# Edits to an antibody Fv against an Mrr domain protein

The target was a restriction endonuclease type IV Mrr domain-containing protein.

Target sequence: MASKSKAKGNRFEKECVDIAEQHGFAAKRAWGSDGRSLGMSPEVDIIVDYLLNEDTSRTMKVQCKVRKSIASYLLPPDDCDITLIKQDRGEIYATIRYKDLLELIQLTFQLNK

Starting Fv, numbered sequentially along each chain: VH: QVQLQQSGADLVRPGASVKLSCTASGFISITDKIHWVKQRPEQGLEWIGRILLSLLSAKYAPKFQDKATLTADTSSNTAYLQLSSLTSEDTAVYYCGRFSIKDSWGQGTTLTVSS VL: DIVMTQSQKLMSTSVGDRVSITCKASQIVDDQVAWYQQKPGQSPKPLIYLASFRFTGVPDRFTGSGSGTDFTLTINNVQSDDLADYFCLQQYGLPLTFGAGTKLELK

Predicted starting complex, target first:
């Protein structure tokens, strides 16, 4: 049971890295091949390099979670690009499709080059 | 993994120019830059500049602006460092490198400028 | 230019010790600091980037810490293979700048 859940999480992390690389970004898992943390906090699962402009590179630290189901109100419906969510008295968070986020980062670089 | 293979050691006379090469193998992303670094024992490591491979856009440290020219040939994944008007101060080991999350360095090229 | 200062040029240690090598930036560089190991006649070997993130294959006895201006590379349980020069690099802004290095040697 724990081994299957860990394997599912590891495959999802690799999938997220692969998708980032398919979009032209450098990316890697925050965990070693032996399952040891590479020194990041335990919540960071993958790292993606991106350009703000020609001179400035930055890294995006990403947590990856995979579940059997996700409450539908957290997910953007087909006609929405983003869902905004808030706990009472809390911060506003946004959900966006991963590929759309990567495309926005690509477009930001194109506009700022 | 990207690996960087540099050209061999070179012995040149003062006043000449030299062109050093650095060939990248493996995956090249839109974020990839090839950096050039000069190393002398008493001066440590000095960043010369970098070329952004996706745009062939070069930037230089101010002290190397009139000394160095960075170019690249995308068809061969090869970056070049040209050094002009060589003096004994240009005698050093020169490295190319990628930095950030997929950091790697070439093996270094020893340049000797001797009368 | 951003100056990276390694105040300790030479550190003497014994096998099994814990050592800490420091690097201070002249302005805030967030976490955009890398650490390298270099042995004579070799190119630098990357150890750490993003101040604390180990590259694959780097032993976990090497840890990086810090953000802003103050950065530390800690080597736990020093081995004889760890005797080398160590230097930091800031990747926050151009020109990129290196620390002058700290040599780690046996007592």
């Amino acid at each position: 049971m724990a081994s299957k859940s860990k394997a599912k999480g590891n495959r999802f992390e690799k999938e997220c890295v692969d998708i980032a690389e398919q979009h032209g970004f450098a990316a890697k898992r925050a965990w070693g091949s032996d399952g040891r943390s590479l020194g990041m906090s335990p919540e960071v699962d993958i790292i993606v390099d991106y350009l703000l402009n020609e001179d400035t590179s930055r890294t995006m630290k990403v947590q990856c979670k995979v579940r059997k189901s996700i409450a539908s109100y957290l997910l953007p419906p087909d006609d929405c690009d983003i869902t905004l969510i808030k706990q009472d008295r809390g911060e506003i968070y946004a959900t966006i499709r991963y590929k759309d986020l990567l495309e926005l980062i690509q477009l930001t670089f194109q506009l700022n080059k | 993994q990207v690996q960087l293979q540099q050209s061999g050691a070179d012995l040149v006379r003062p006043g000449a120019s030299v062109k050093l090469s650095c060939t990248a193998s493996g995956f090249i992303s839109i974020t990839d830059k090839i950096h050039w670094v000069k190393q002398r024992p008493e001066q440590g490591l000095e960043w010369i500049g970098r070329i952004l491979l996706s745009l062939l856009s070069a930037k230089y440290a101010p002290k190397f602006q009139d000394k160095a020219t960075l170019t690249a040939d995308t068809s061969s994944n090869t970056a070049y460092l040209q050094l002009s008007s060589l003096t004994s101060e240009d005698t050093a080991v020169y490295y190319c490198g990628r930095f950030s999350i997929k950091d790697s360095w070439g093996q270094g090229t020893t340049l000797t400028v001797s009368s | 230019d951003i100056v990276m200062t390694q105040s300790q040029k030479l550190m003497s240690t014994s096998v099994g010790d814990r050592v800490s090598i420091t690097c201070k930036a002249s302005q805030i560089v967030d976490d955009q600091v890398a650490w390298y190991q270099q042995k004579p006649g070799q190119s630098p070997k990357p150890l750490i980037y993003l101040a604390s993130f180990r590259f694959t294959g780097v032993p976990d006895r090497f840890t990086g810490s810090g953000s802003g201006t103050d950065f530390t590379l800690t080597i736990n349980n020093v081995q004889s293979d760890d005797l080398a020069d160590y230097f930091c690099l800031q990747q926050y802004g151009l020109p990129l700048t290196f620390g002058a290095g700290t040599k780690l040697e046996l007592k």

All structures and binding outcomes here were computer predictions, not measurements.

## Heavy S57G + light Y92R

Heavy S57G + light Y92R was predicted to bind more weakly than the starting Fv, which remained the parent sequence. Heavy S57 in CDR-H2 had hydrogen-bonded to target E54, and light Y92 in CDR-L3 had rested against target R58. The mutant could not be placed reliably on the target. Glycine lacks serine's hydroxyl, and arginine may have repelled target R58, so either edit could have been responsible.

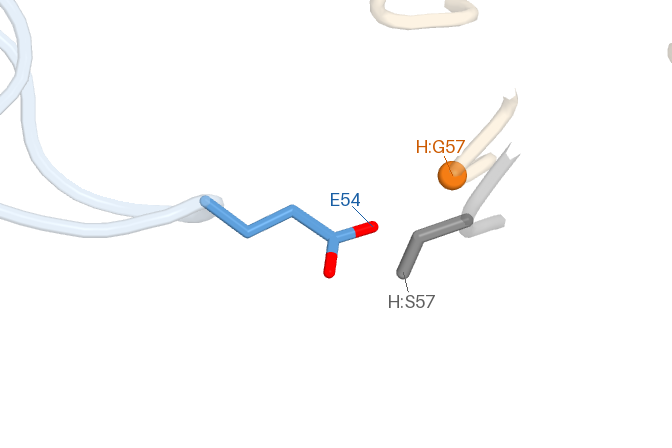
Heavy S57G beside target E54, with the old side chain in gray, the new in orange and the target in blue. The close-ups each come from a single predicted structure, whose polar contacts are dashed; the text follows the consensus of the predictions, so the two can differ.

## Heavy L52T + light Y49R

According to the prediction, heavy L52T + light Y49R bound worse than the parent sequence, and it was dropped. Heavy L52 in CDR-H2 had lain against target L51 and E54, while framework residue light Y49 had grazed target K28, I47 and T59. No dependable arrangement emerged for the mutant. Less hydrophobic cover for target L51 and added positive charge near target K28 were both plausible costs.

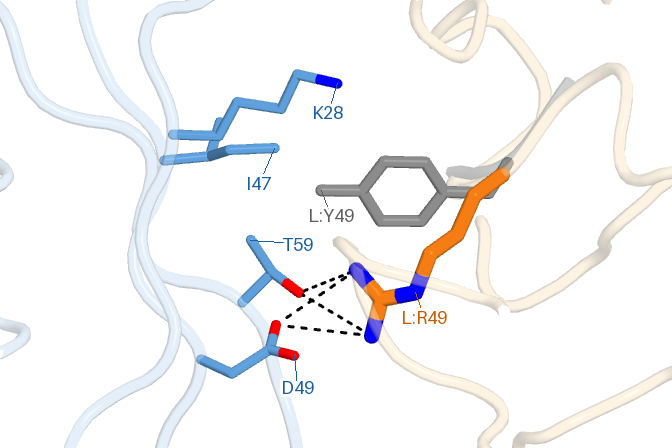
Light Y49R with target K28, I47, D49 and T59.

## Light Q32Y + S52I

Once the binder acquired light Q32Y + S52I, the modelled complex was far more stable. In CDR-L1, glutamine had only brushed target S57, whereas tyrosine lay against target R58 and T59 and hydrogen-bonded to the latter's backbone. In CDR-L2, isoleucine turned serine's marginal contact with target M40 into hydrophobic packing.

Light Y92 also gained a backbone hydrogen bond to target R58, while heavy R50 lost its salt bridge to target D55. Filling loosely occupied space probably drove the gain, though neither edit was tested alone. This mutant became the parent sequence.

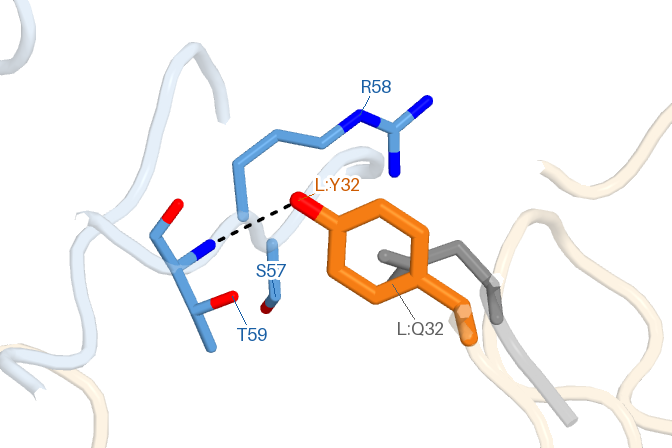
Light Q32Y with target S57, R58 and T59.

## Light R54L

Light R54L was predicted to leave the binder about as able to bind, and was not kept. In this parent sequence, the CDR-L2 arginine only skimmed target L38. Leucine sat against target S33 and made a main-chain hydrogen bond with target W31, while the backbones of light I52 and G64 bonded to target S33. These added contacts brought no evident benefit.

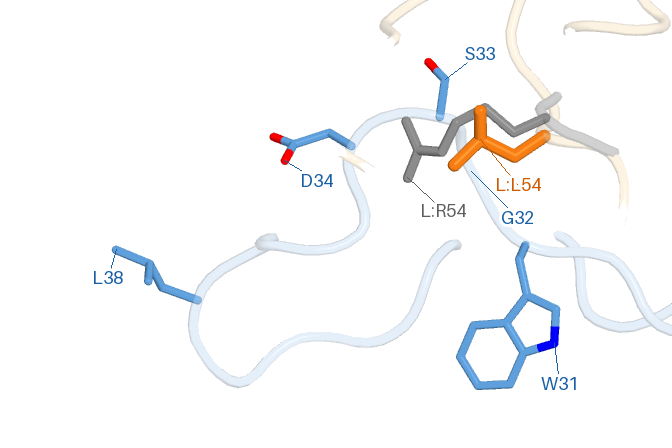
Light R54L with target W31, S33 and L38.

## Heavy I101W + light Y32K

When heavy I101W + light Y32K was introduced, predicted binding weakened sharply, and the pair was discarded. Heavy I101 in CDR-H3 had nestled among target A26, A27, K28, I47 and D49, and light Y32 had covered target R58 and T59. The mutant's position on the target was uncertain. Tryptophan may have been too bulky for the first site, and lysine gave up the aromatic ring at the second.

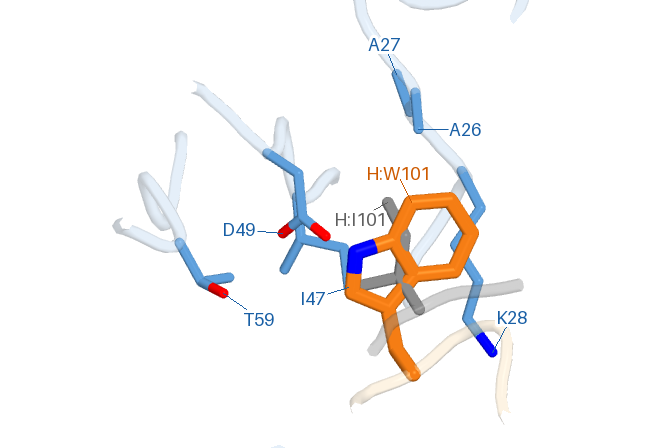
Heavy I101W with target A26, A27, K28, I47 and D49.

## Heavy T31I + light R54H

With heavy T31I + light R54H, the binder was expected to bind less tightly, so the parent sequence stood. Heavy 31 in CDR-H1 shifted from target Y50 and L51 to target A26, D49 and L51, and light H54 met target S33. Polar contacts formed elsewhere, but hydrogen bonds from heavy I30 to target G24 and heavy S100 to target D49 disappeared, as did heavy L55's packing against target K113. The heavy loops may have settled less favorably.

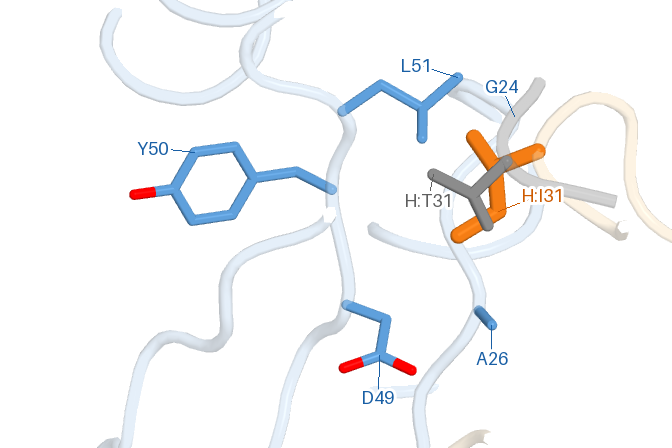
Heavy T31I with target A26, D49, Y50 and L51.

## Heavy I30N

Against the parent sequence, heavy I30N was roughly equivalent in predicted binding, and it was not retained. Both residues at this CDR-H1 position touched target G24 and hydrogen-bonded to it backbone to backbone, an interaction that probably depended little on the side chain.

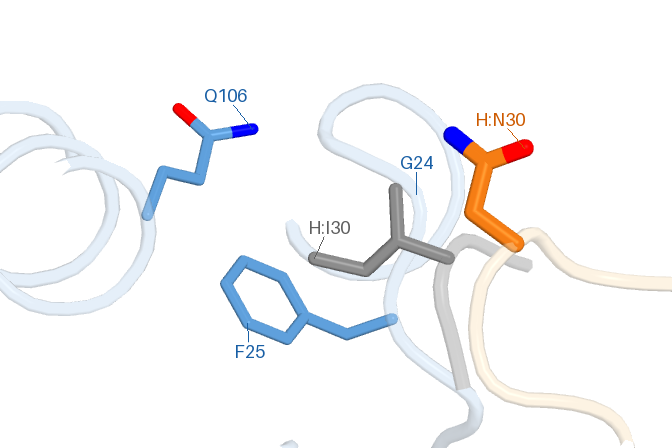
Heavy I30N with target G24, F25 and Q106.

## Heavy I30Q

In the prediction, heavy I30Q bound much like the parent sequence, which stayed in place. Glutamine preserved the contacts with target G24. Heavy R50 regained its salt bridge to target D55, while heavy S100 lost its bond to target D49 and heavy I101 drew away from target A26. These shifts may have offset one another.

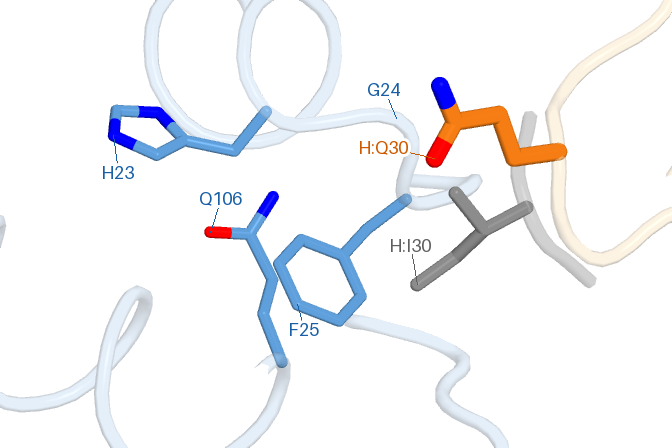
Heavy I30Q with target H23, G24, F25 and Q106.

## Heavy L52M + light Q91H

After the binder acquired heavy L52M + light Q91H, the computed complex was less stable, and neither edit was kept. Methionine met target L51 and E54 as leucine had, and light 91 in CDR-L3 stayed at the fringe of target R58.

The shifts seen with heavy I30Q recurred. In addition, heavy K33 bonded to the backbone of target E54, and heavy L55 came off target K113. That last loss may have mattered, since the edited residues' own contacts did not explain the decline.

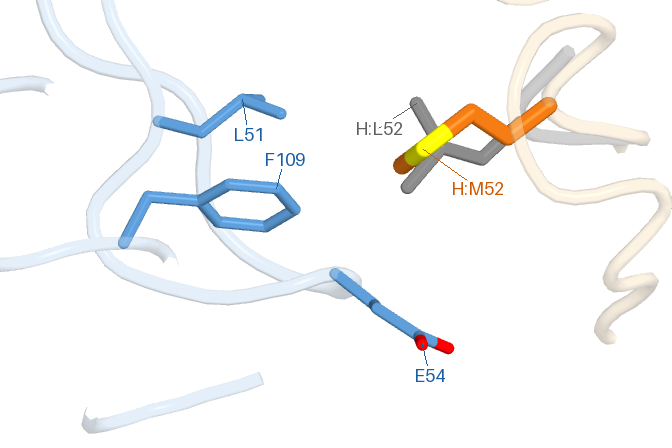
Heavy L52M with target L51, E54 and F109.

## Light Y92F

Light Y92F was computed to leave binding about unchanged, and was not carried forward. Phenylalanine kept both the packing and the backbone hydrogen bond with target R58, suggesting that the tyrosine hydroxyl was dispensable.

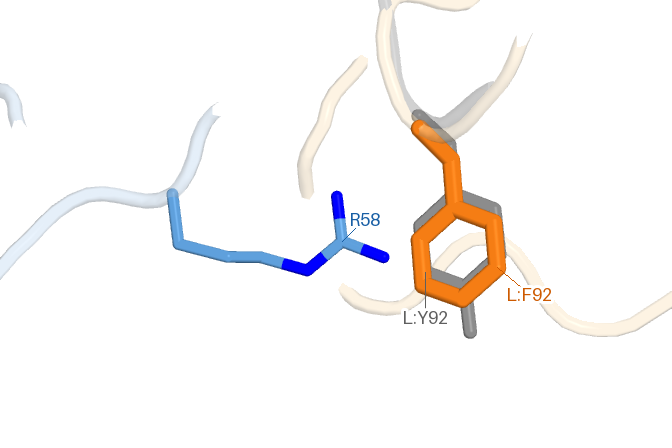
Light Y92F beside target R58.

## Light F53V

Introducing light F53V weakened predicted binding, so phenylalanine stayed. In CDR-L2, its ring had covered target A30, V44 and I47, whereas valine leaned on target M40. Light Y49 and L50 also lost their packing against target K28 and I47, respectively, and heavy I101 lost its backbone bond to target K28. Valine was probably too short to span this hydrophobic patch.

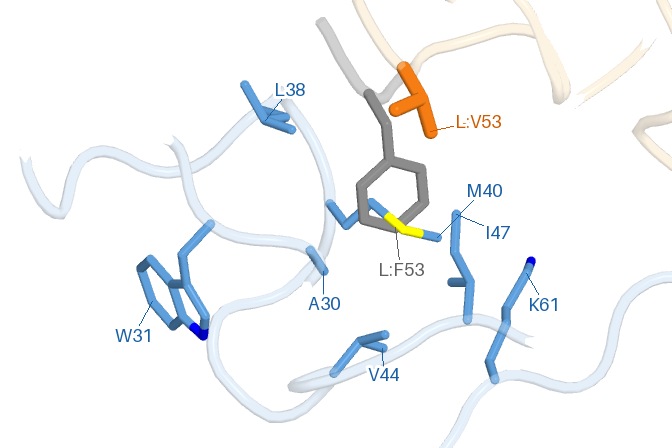
Light F53V with target A30, M40, V44 and I47.

## Heavy S57H + light Y92E

With heavy S57H + light Y92E, looser binding was expected, and the mutant was set aside. Histidine kept the hydrogen bond to target E54 and added packing. Glutamate formed a salt bridge with target R58, replacing tyrosine's packing and backbone bond. Other polar contacts appeared, though heavy S100 lost its bond to target D49. A charge pair may have been a poor substitute for the ring, but the two edits were not separated.

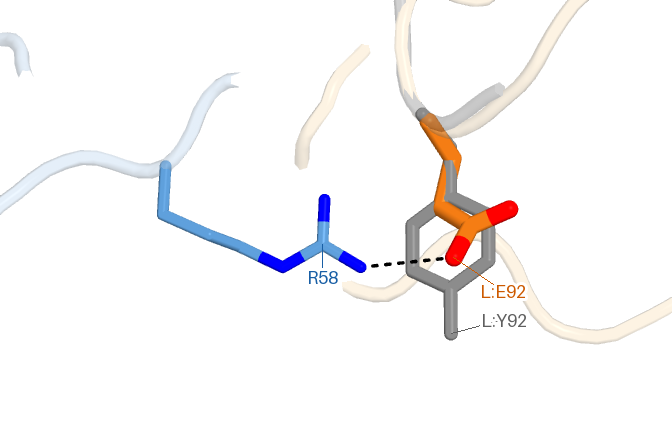
Light Y92E beside target R58.

## Heavy L55E

Compared with the parent sequence, heavy L55E gave stronger predicted binding. The CDR-H2 leucine had lain against target E54, F109 and K113. Glutamate kept that packing and added a salt bridge to target K113, which apparently outweighed the like charge of nearby target E54. Light Y49 also gained a hydrogen bond to the backbone of target A30. This mutant became the parent sequence.

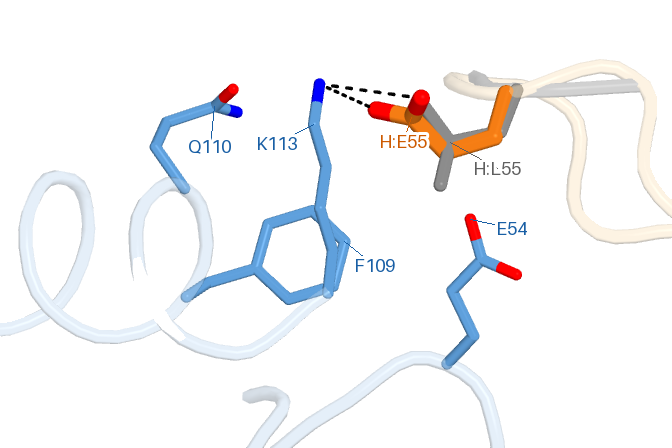
Heavy L55E with target E54, F109 and K113.

## Light L50T + F53Y

According to the prediction, light L50T + F53Y bound worse than the parent sequence, and it went no further. Light L50 in CDR-L2 had pressed against target I47 and T59, but threonine scarcely reached target T59 and K61. Tyrosine retained phenylalanine's contacts with target A30, W31 and I47 but lost target V44. Thinner hydrophobic contact at either position could have accounted for the result.

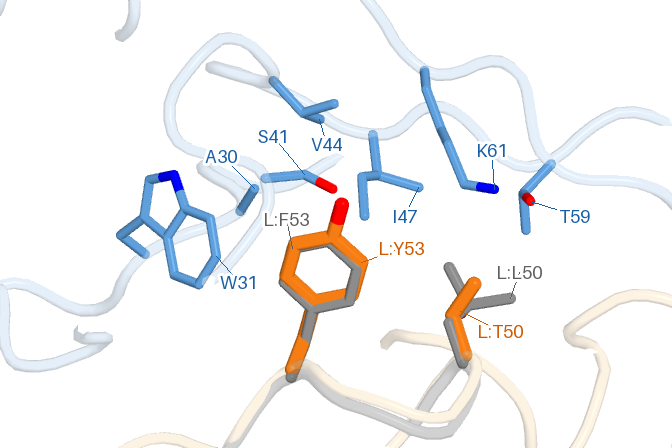
Light L50T + F53Y with target A30, W31, V44, I47 and T59.

## Heavy I30D

When the binder acquired heavy I30D, the modelled complex was about as stable as before, and the edit was not adopted. Aspartate held the same packing and main-chain bond with target G24, so even a negative charge seemed tolerable here.

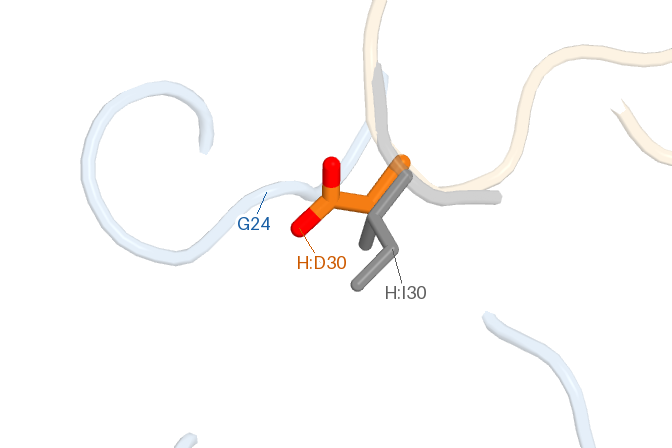
Heavy I30D beside target G24.

## Heavy K33L + light D31E

Heavy K33L + light D31E was predicted to leave the binder similarly able to bind, so the parent sequence stood. In CDR-H1, leucine gave up lysine's hydrogen bond to target S57. In CDR-L1, glutamate kept aspartate's salt bridge to target K61 and added packing against it. Heavy E55 also eased away from target E54. The effects may have been small or may have cancelled.

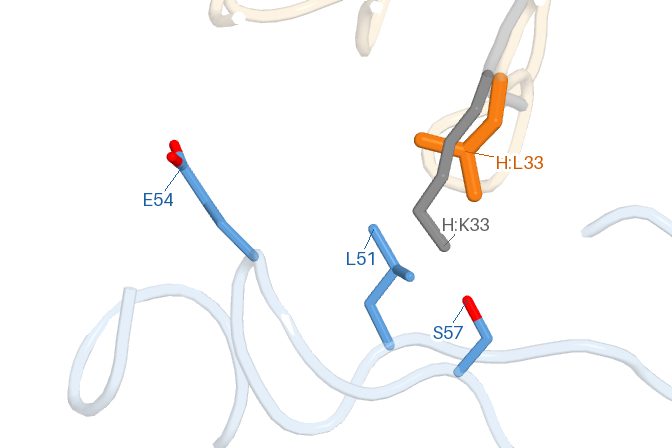
Heavy K33L with target L51, E54 and S57.

## Heavy I101K + light F53G

When heavy I101K + light F53G was introduced, computed binding became far weaker, and the pair was rejected. Lysine gained a salt bridge to target D49 and a hydrogen bond to target T59, but lost isoleucine's packing against target A26 and A27. Glycine vacated the patch of target A30, W31, V44 and I47.

Light R54 bonded to the backbone of target S37 and L38, while heavy S100 lost its bond to target D49 and light Y32 its packing against target T59. The new polar contacts probably could not replace so much nonpolar contact.

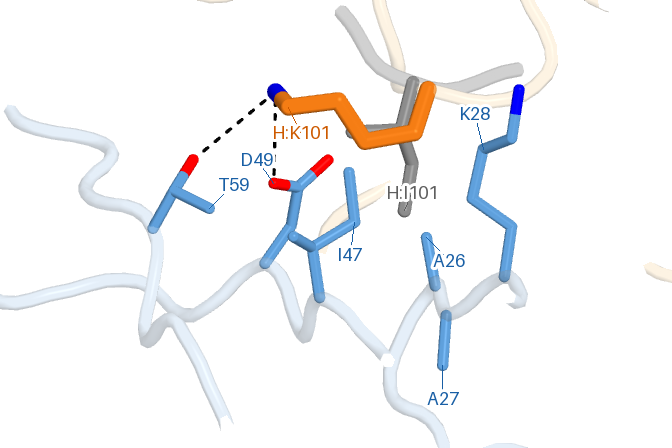
Heavy I101K with target A26, A27, D49 and T59.

## Light Y49T + F53M

With light Y49T + F53M, the binder was expected to bind more tightly, and both edits were kept. Light Y49 had contacted target K28, I47 and the A30 backbone, whereas threonine made no lasting contact. Methionine retained target A30 and I47 and exchanged target W31 and V44 for K28, L38 and M40.

Light R54 again bonded to the backbone of target S37 and L38. Heavy T31 replaced heavy I30 in bonding to target G24, and heavy I101 lost its backbone bond to target K28. The smaller threonine may have made room for flexible methionine, although neither edit was isolated.

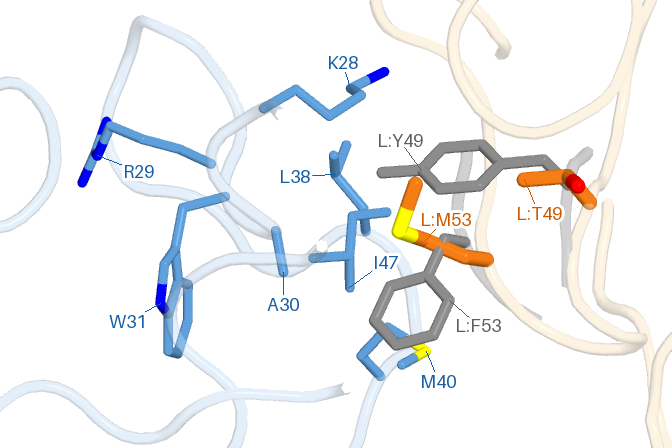
Light Y49T + F53M with target K28, A30, L38, M40 and I47.

## Heavy L55E + light Q32Y + Y49T + S52I + F53M

The best design combined these edits and was predicted to bind far better than the starting Fv, with a confidently modelled interface.

Final sequence: VH: QVQLQQSGADLVRPGASVKLSCTASGFISITDKIHWVKQRPEQGLEWIGRILLSELSAKYAPKFQDKATLTADTSSNTAYLQLSSLTSEDTAVYYCGRFSIKDSWGQGTTLTVSS VL: DIVMTQSQKLMSTSVGDRVSITCKASQIVDDYVAWYQQKPGQSPKPLITLAIMRFTGVPDRFTGSGSGTDFTLTINNVQSDDLADYFCLQQYGLPLTFGAGTKLELK

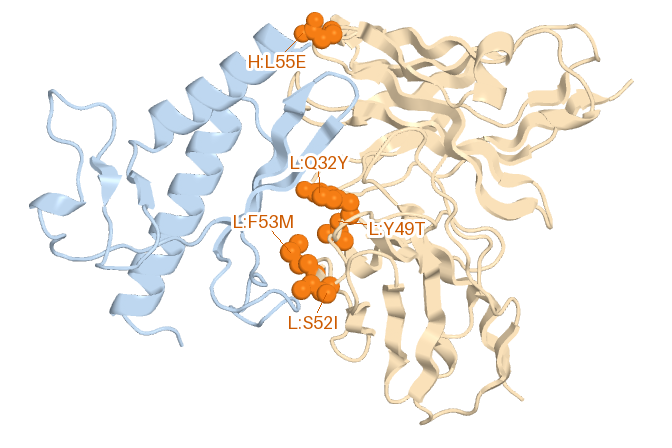
The final complex, with the target in pale blue, the binder in pale orange and the side chains that differ from the start as orange spheres.

## What the predictions favored

The predictions favored hydrophobic side chains around target I47: isoleucine at heavy 101, leucine at light 50, and methionine at light 53 paired with threonine at light 49. They also favored tyrosine at light 32, against target R58 and T59, together with isoleucine at light 52, against target M40. Either tyrosine or phenylalanine served at light 92.

Added charge helped where packing survived, as with glutamate at heavy 55 beside target K113. Either acidic residue at light 31 paired with target K61, and the unedited heavy K59 and K102 formed salt bridges with target D55 and E21, respectively. Heavy 30 tolerated every side chain tried.

The predictions disfavored valine at light 53. They also disfavored paired edits that put glycine there, replaced heavy I101 with a bulky or charged residue, shortened light L50, changed heavy L52, combined heavy T31I with light R54H, or charged light 92 while changing heavy S57. Extra hydrogen bonds and salt bridges were generally a poor trade for lost packing.